Recognition of a helix-turn-helix domain protein by an antibody Fv

The target is a helix-turn-helix domain protein from Hyphomicrobiales. Its sequence, which may represent a single domain, is: MAGATLHLCVVPKRMLTASEAAHHCGRPLKRFRIECPVTPIAFENGDRRWDIRDLDDWLDSLKDGVDSSDADDIVARLG

The binder is an antibody Fv made of a heavy chain (HC) and a light chain (LC), and it starts as: VH: QVQLVQSGAEVKKPGASVKVSCKAFGYNFLWYYLHWVRQAPGQGLEWVGWISPRRGNTNYAQKFQGRVTMTRDTSISTAYMELSRLRSDDTAVYYCARLNSFFFALDIWGQGTMVTVSS VL: DIQMTQSPSSVSASVGDRVTIACRASESIQEYFNWYQQRPGKAPQLLIYAATSLQSGVPSRFSGSGSGTDFTLTINSLQPEDFATYYCQQMFKTSWTFGGGTKLEIK

Here is the predicted structure of the unmutated complex.
């Protein structure tokens, strides 16, 4: 049986919904709501969208450790 | 514990400026917007504006445009609100409050700073 | 700016009473709506967010309802610590506003 393949060109979007933002971060939505401090942008119609660049900056900050209390916390988590 | 601690009470004359500080403890200061809200004696709450500590950008209520400046020092996890050309009707308690980014609610409040403007 | 109108401006009630406080927005704000409680001499505290969700530690006798333009706060079986001023707030657009407040006094 031969199948038909439909190719769609999906342009990556910068401004994400909550579900898309959670998916981008690799976190379930419930965990994203607790863990992610990034403030979304409010549009005039009330929509809230997360800027993917802010999410990436936040994820990068988790890798680097931000201050001495974070460094101690990171060591405890790895131990 | 998570908390916001503000500077002490101030008494000012009309025409002067005041700068109130708000120091954050127990959370990552860079990632949460801080709002400033004031309350005149016997009156309700009035939103003054917010600052993003990470970027330093601000948004002020129209009533305060041109008189308020919000800044921060990320090295000491402290935000500041400066109000210039003070008038007697600027007499109020000034609160800083942290925005919970997902629920869009002010979930942690400072103790307030009384600013009295009198001749 | 979106105006938030609270009613009544004050209410007298007794311990054990059921009290309802109303807040109306000048345009639809969906569920982008909060309630705050301010006890005398204290800073405000978050009570309810997203119109209906109780903040951690808030007793179940508090409930919020409404969406769009009409919102209510209900306190079932009023307790002595509930005598305070209650403020509604919208955060639908970038310019945030509070209602004028409702003072709940002991009868």
């Amino acid at each position: 049986m031969a199948g038909a393949t439909l190719h769609l060109c999906v342009v990556p979007k910068r401004m994400l919904t909550a579900s898309e933002a959670a998916h981008h971060c690799g976190r379930p939505l419930k965990r994203f709501r607790i863990e992610c401090p990034v403030t979304p942008i409010a549009f005039e119609n009330g929509d809230r969208r997360w800027d993917i660049r802010d999410l990436d900056d936040w994820l990068d900050s988790l890798k680097d450790g931000v201050d001495s209390s974070d460094a101690d916390d990171i060591v405890a988590r790895l131990g | 514990q998570v908390q916001l601690v503000q500077s002490g009470a101030e008494v000012k004359k009309p025409g002067a400026s005041v700068k109130v500080s708000c120091k954050a403890f127990g959370y990552n200061f860079l990632w949460y917007y801080l709002h400033w809200v004031r309350q005149a004696p016997g009156q309700g709450l009035e939103w003054v504006g917010w600052i993003s500590p990470r970027r330093g950008n601000t948004n002020y209520a129209q009533k305060f445009q041109g008189r308020v400046t919000m800044t921060r020092d990320t090295s000491i996890s402290t935000a500041y609100m400066e109000l210039s050309r003070l008038r007697s009707d600027d007499t109020a308690v000034y609160y800083c409050a942290r925005l919970n980014s997902f629920f869009f609610a002010l979930d942690i409040w400072g103790q307030g700073t009384m600013v009295t403007v009198s001749s | 700016d979106i105006q938030m109108t609270q009613s009544p401006s004050s209410v007298s009630a007794s311990v054990g009473d059921r009290v309802t406080i109303a807040c109306r927005a000048s345009e639809s704000i969906q569920e982008y709506f909060n309630w705050y409680q301010q006890r005398p001499g204290k800073a405000p505290q978050l009570l309810i967010y997203a119109a209906t969700s109780l903040q951690s530690g808030v007793p179940s006798r508090f409930s919020g309802s409404g969406s769009g333009t009409d919102f209510t706060l209900t306190i079932n079986s009023l307790q002595p610590e509930d005598f305070a001023t209650y403020y509604c707030q919208q955060m639908f657009k970038t310019s945030w506003t509070f209602g004028g407040g409702t003072k709940l006094e002991i009868k």

Numbering runs sequentially along each chain and follows no antibody convention. On the target, the site takes in helical residues, among them A18, F32, R33, W58 and the acidic pair D54 and D57. Loops supply the stretch from P37 to P40, along with E44, N45 and W50, while G46 and R48 lie in strands.

In the starting complex, HC W31 rests against target P37, V38, D57 and W58, and HC Y32 and Y33 meet target P37 and T39, respectively. HC R54 and R55 form salt bridges at the acidic pair. CDR-H3, the third binding loop of the HC, reaches from target F32 across to R48, and the LC covers target N45, G46 and R48.

All structures and effects described here are predicted by computation, not measured. Each mutant is compared with the reference, meaning the best design up to that point, which at first is the starting Fv.

The first mutant carries LC K93R in CDR-L3, where the lysine only grazes target E44. Affinity is expected to stay about the same, and the reference keeps its lysine. The arginine forms a salt bridge with E44 and a hydrogen bond to its backbone. These bonds may do little more than repay the cost of taking charged groups out of water.

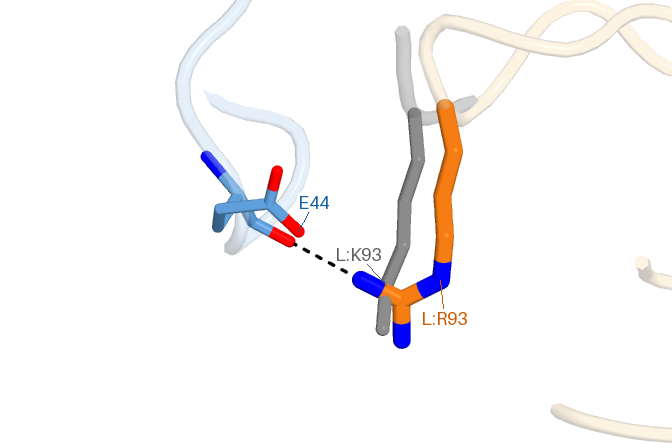
LC K93R beside target E44, with the old side chain in gray, the new one in orange and target residues in blue. The close-ups each come from a single predicted structure, whose polar contacts are dashed; the description keeps to bonds found in a majority of the models.

HC F102E changes a CDR-H3 phenylalanine that nestles among target A18, F32, R33 and W50. The mutation is expected to reduce affinity and is set aside. The mutant cannot be placed on the target with confidence, so its contacts are unknown. Although R33 offers a positive charge, the rest of this patch is largely nonpolar and probably makes a poor home for a carboxylate.

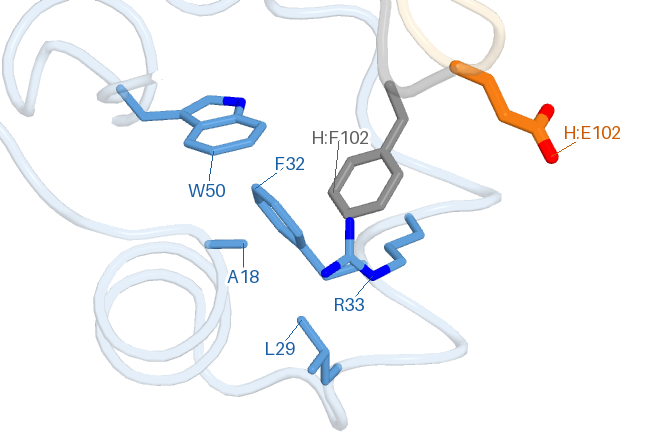
HC F102E with target A18, L29, F32, R33 and W50.

In CDR-L3, LC F92Y adds a hydroxyl to a phenylalanine that lies against target N45 and G46 and hydrogen-bonds through its backbone to target R48. Reduced affinity is expected, and the reference stands. No dependable model of this complex emerges. One possibility is that the tip of the ring has neither room nor a partner for a polar group.

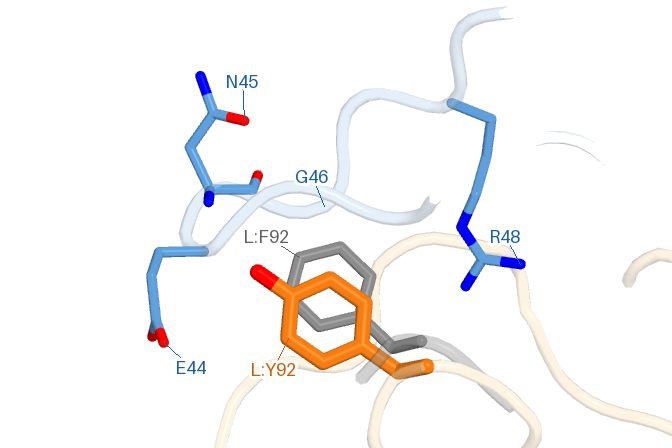
LC F92Y with target E44, N45, G46 and R48.

HC F102Y makes the same addition to the ring that touches target A18, F32, R33 and W50. Here expected affinity is essentially unchanged, and the phenylalanine stays. Tyrosine retains the contacts with F32, R33 and W50 but loses the one with A18. This suggests that the aromatic ring common to both residues does most of the work.

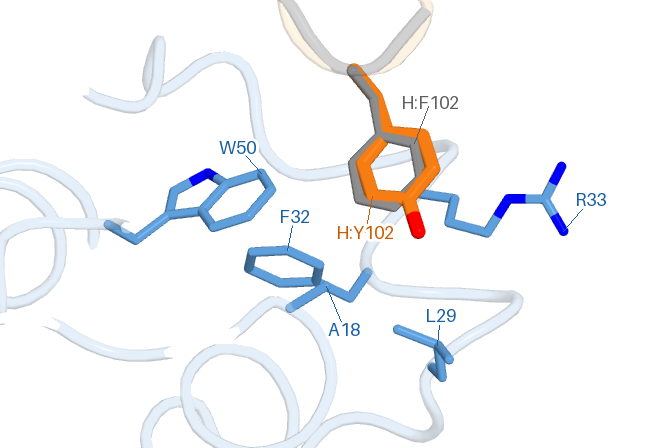
HC F102Y among target A18, L29, F32, R33 and W50.

LC F92S puts a small polar side chain in place of the ring that covers target N45 and G46. It is expected to reduce affinity and is not kept. The binding geometry of the mutant is uncertain. Serine could in principle make the same backbone hydrogen bond to target R48, so the likelier cause is loss of the ring's flat packing surface.

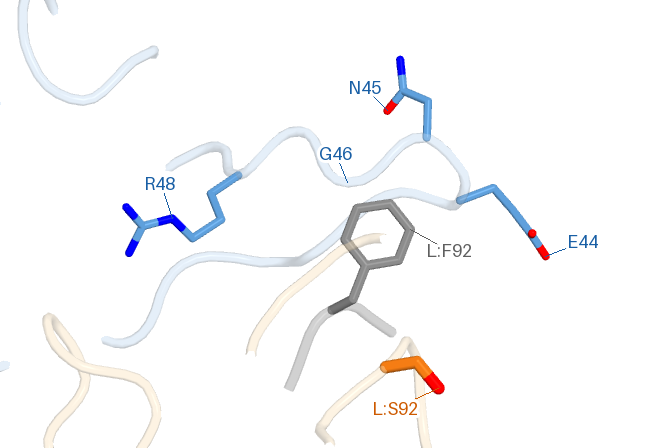
LC F92S near target E44, N45, G46 and R48.

In CDR-L1, LC Y32W replaces a tyrosine that leans on target R48. This mutation is expected to enhance affinity, and the mutant becomes the reference. Tryptophan preserves the packing with R48 and adds a hydrogen bond to the backbone of target G46, while HC F104 gains a contact with target A42. An indole plausibly suits the spot because it offers both a broad face for the arginine and an NH for a backbone carbonyl.

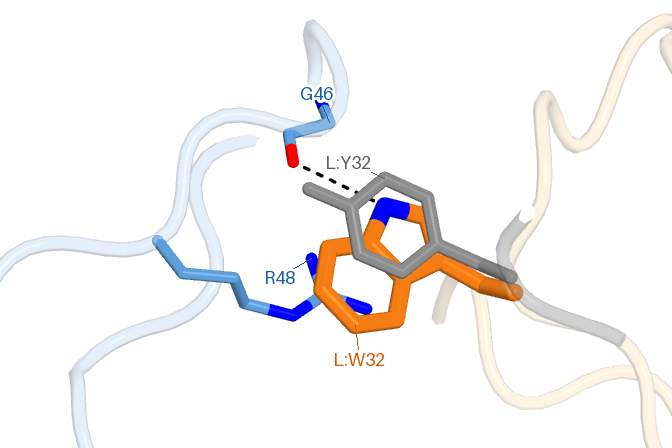
LC Y32W with target G46 and R48.

LC W32M exchanges that tryptophan, with its contacts to target G46 and R48, for a flexible thioether. The expected result is reduced affinity, so tryptophan is carried forward. The modelled complex is too uncertain to interpret. Methionine has neither a ring nor a side-chain hydrogen bond donor, and hydrophobic character alone appears to be insufficient here.

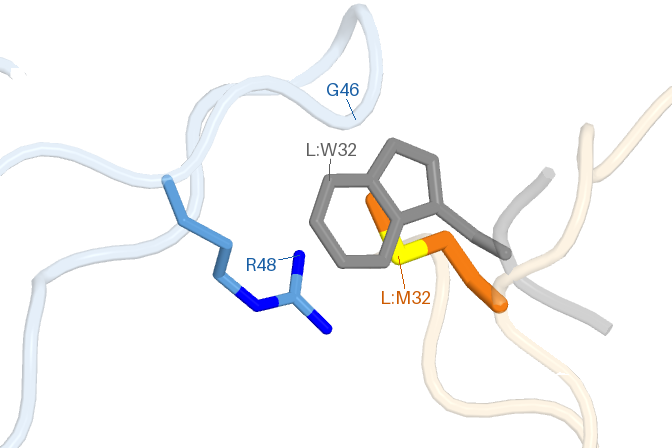
LC W32M with target G46 and R48.

HC F102D substitutes aspartate for the ring seated against target A18, F32, R33 and W50. It is expected to reduce affinity greatly and is dropped. As with glutamate, no reliable arrangement of the partners is found. Aspartate probably gives up the aromatic packing while bringing a strongly hydrated charge to a mostly nonpolar surface.

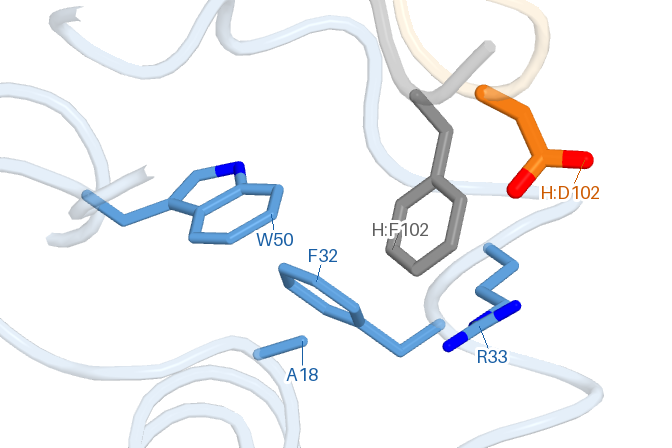
HC F102D with target A18, F32, R33 and W50.

HC N28S alters a CDR-H1 asparagine that has no lasting contact with the target. Enhanced affinity is expected, and the serine joins LC W32 in the reference. Serine makes no consistent contact either, and elsewhere a salt bridge between LC K93 and target E44 disappears. The contacts do not explain the gain.

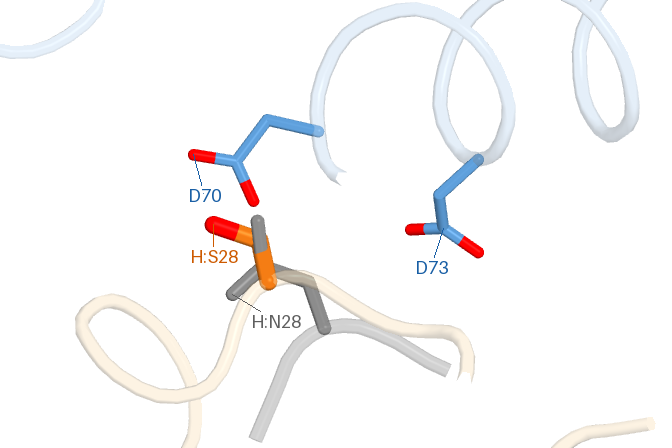
HC N28S shown with target D70 and D73.

LC F92E introduces a carboxylate where the phenyl ring meets target N45 and G46. A large reduction in affinity is expected, and the reference is retained. The prediction does not settle on a binding mode. Loss of the ring may again be responsible, perhaps compounded by repulsion from nearby target E44.

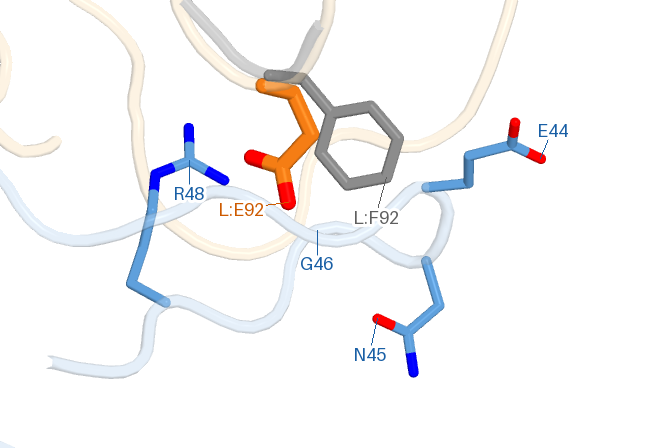
LC F92E near target E44, N45, G46 and R48.

LC Q30L, in CDR-L1, replaces a glutamine that hydrogen-bonds to the backbone of target N45. The mutation is expected to reduce affinity sharply, and glutamine stays. Leucine merely brushes target N45 and G46, and HC F104 loses its contact with target A42. A hydrocarbon side chain cannot reproduce the amide's hydrogen bond, which may help hold this part of the target against both chains.

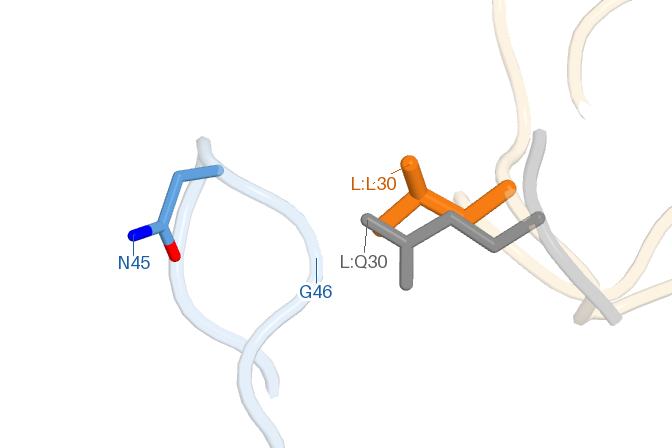
LC Q30L beside target N45 and G46.

LC F92W enlarges the aromatic group lying over target N45 and G46. It is expected to reduce affinity by a wide margin and is discarded. No trustworthy structure is available to show why. Since tyrosine, serine, glutamate and tryptophan all fall short, the position seems to call for a nonpolar ring of just the size of phenylalanine.

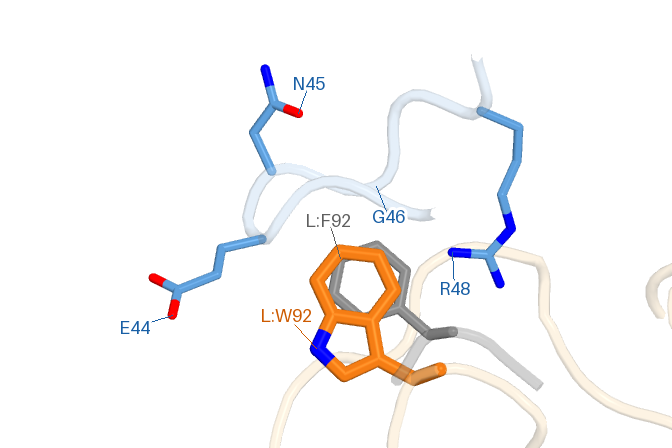
LC F92W with target E44, N45, G46 and R48.

Next door in CDR-L3, LC M91W changes a methionine whose backbone hydrogen-bonds to target R48. Strongly reduced affinity is expected, so methionine remains. How this mutant sits on the target is unresolved. A residue that binds through its backbone can still use its side chain to support the loop, and a rigid indole may disturb that support.

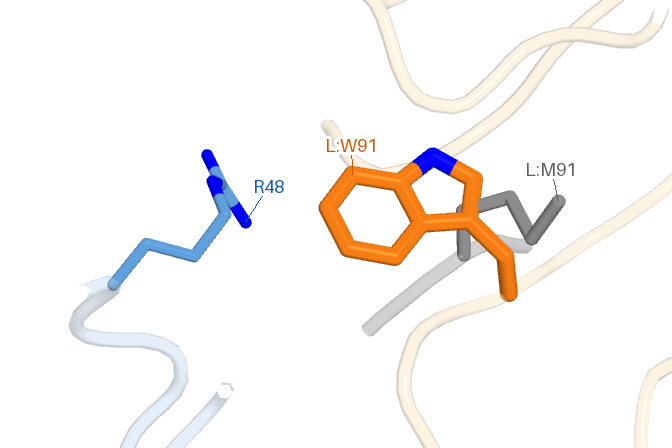
LC M91W beside target R48.

HC F104D replaces a CDR-H3 phenylalanine that, in the current reference, touches target T39, P40, A42 and R48. This is expected to reduce affinity substantially, and the mutant is not adopted. Aspartate forms a salt bridge with R48, but the ring's packing is gone and the Fv shifts on the target. HC S101 trades its hydrogen bond to target T39 for one to the backbone of target V38. An ion pair apparently cannot make up for a ring that spans this surface.

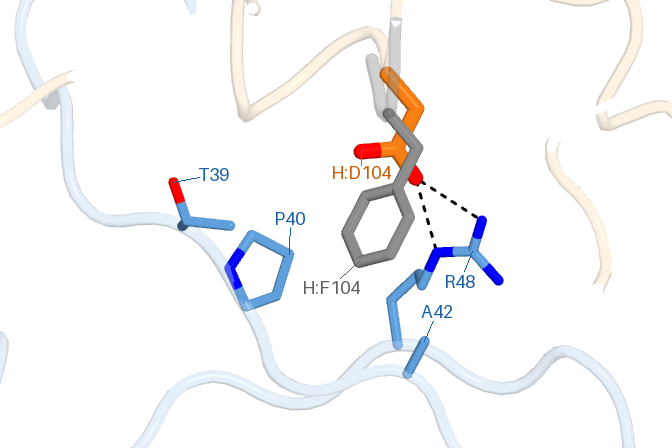
HC F104D with target T39, P40, A42 and R48.

HC N100Q adds one methylene to a CDR-H3 asparagine that does not regularly touch the target. The mutation is expected to enhance affinity and enters the reference alongside LC W32 and HC S28. Glutamine makes glancing contact with target R33, and neighboring HC S101 now packs against target P37. The direct contact is so light that the benefit may come from a better seating of the loop.

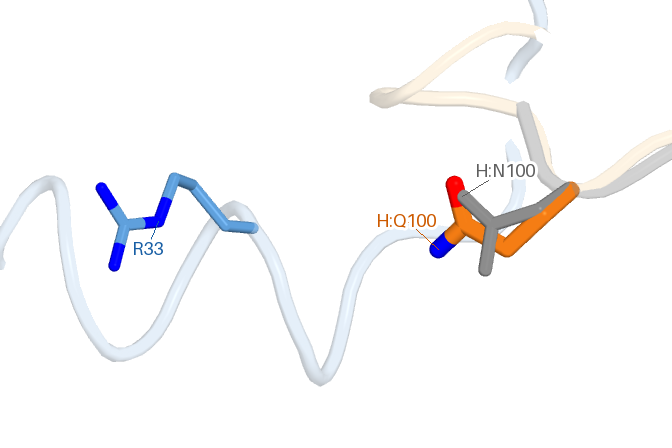
HC N100Q near target R33.

HC F102R places a positive charge at the ring position that now contacts target L29 as well as A18, F32, R33 and W50. A steep reduction in affinity is expected, and phenylalanine is kept. Arginine lies against only target R33 and I34. In addition, HC S101 loses its packing with target P37 and its hydrogen bond to T39, and HC F103 parts from target R33. With either charge disfavored and tyrosine tolerated, an aromatic ring here probably anchors the surrounding loop.

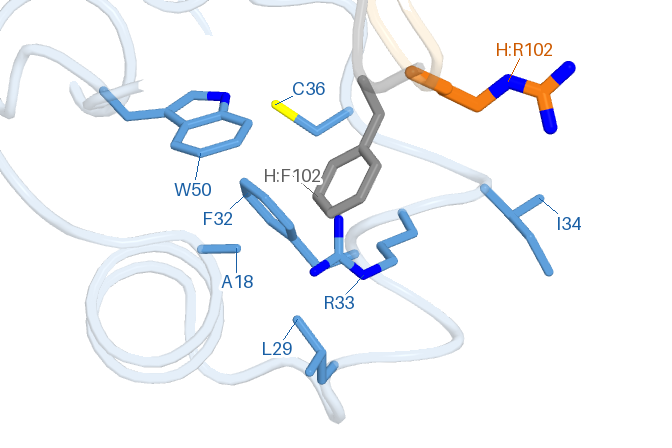
HC F102R among target A18, L29, F32, R33, I34, C36 and W50.

LC M91W is made again, now in the reference containing HC Q100, where the methionine still bonds through its backbone to target R48. It is expected to reduce affinity, and the reference is unchanged. This time the tryptophan can be seen to keep the backbone bond and also to pack against R48, so the contacts do not account for the loss. Strain from the bulkier side chain would be consistent with both results for this mutation.

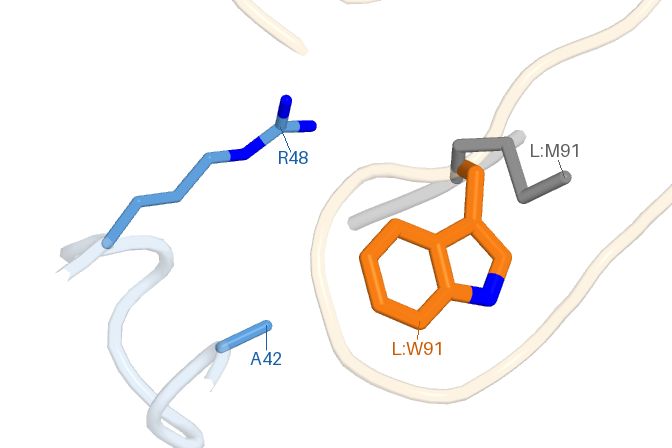
LC M91W with target A42 and R48.

The best design of the series combines LC Y32W, HC N28S and HC N100Q. Together they are expected to enhance affinity greatly over the starting Fv, although the interface is modelled with only moderate confidence. Its sequence is: VH: QVQLVQSGAEVKKPGASVKVSCKAFGYSFLWYYLHWVRQAPGQGLEWVGWISPRRGNTNYAQKFQGRVTMTRDTSISTAYMELSRLRSDDTAVYYCARLQSFFFALDIWGQGTMVTVSS VL: DIQMTQSPSSVSASVGDRVTIACRASESIQEWFNWYQQRPGKAPQLLIYAATSLQSGVPSRFSGSGSGTDFTLTINSLQPEDFATYYCQQMFKTSWTFGGGTKLEIK

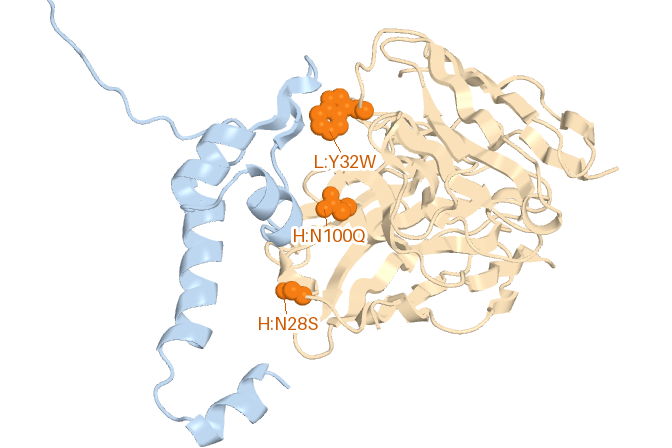
The final complex, with the target in pale blue, the Fv in pale orange and the side chains of LC W32, HC S28 and HC Q100 as orange spheres.

For this target, the predictions favor an interface built on aromatic side chains. HC position 102 needs phenylalanine or tyrosine for the patch around target F32, R33 and W50, and HC F104 covers target T39, P40, A42 and R48. LC position 32 does best with tryptophan, which engages both target R48 and the G46 backbone, whereas LC position 92 prefers phenylalanine to every alternative tried. HC W31, Y32 and Y33 add packing, and HC R54 pairs with target D54 and D57, though none of these HC positions is tested by mutation.

Around the rings, the predictions favor keeping the hydrogen bonds from LC Q30 to the target N45 backbone, from the LC M91 backbone to target R48, and from HC S101 to target P37 and T39. They also prefer serine at HC 28 and glutamine at HC 100, despite little or no direct contact. They disfavor a charge of either sign at HC 102, aspartate at HC 104, leucine at LC 30, methionine at LC 32 and tryptophan at LC 91 or 92. Charged residues dot the site, yet the salt bridges formed by LC R93 and HC D104 bring no predicted gain, and well-fitted rings and backbone hydrogen bonds appear to count for more.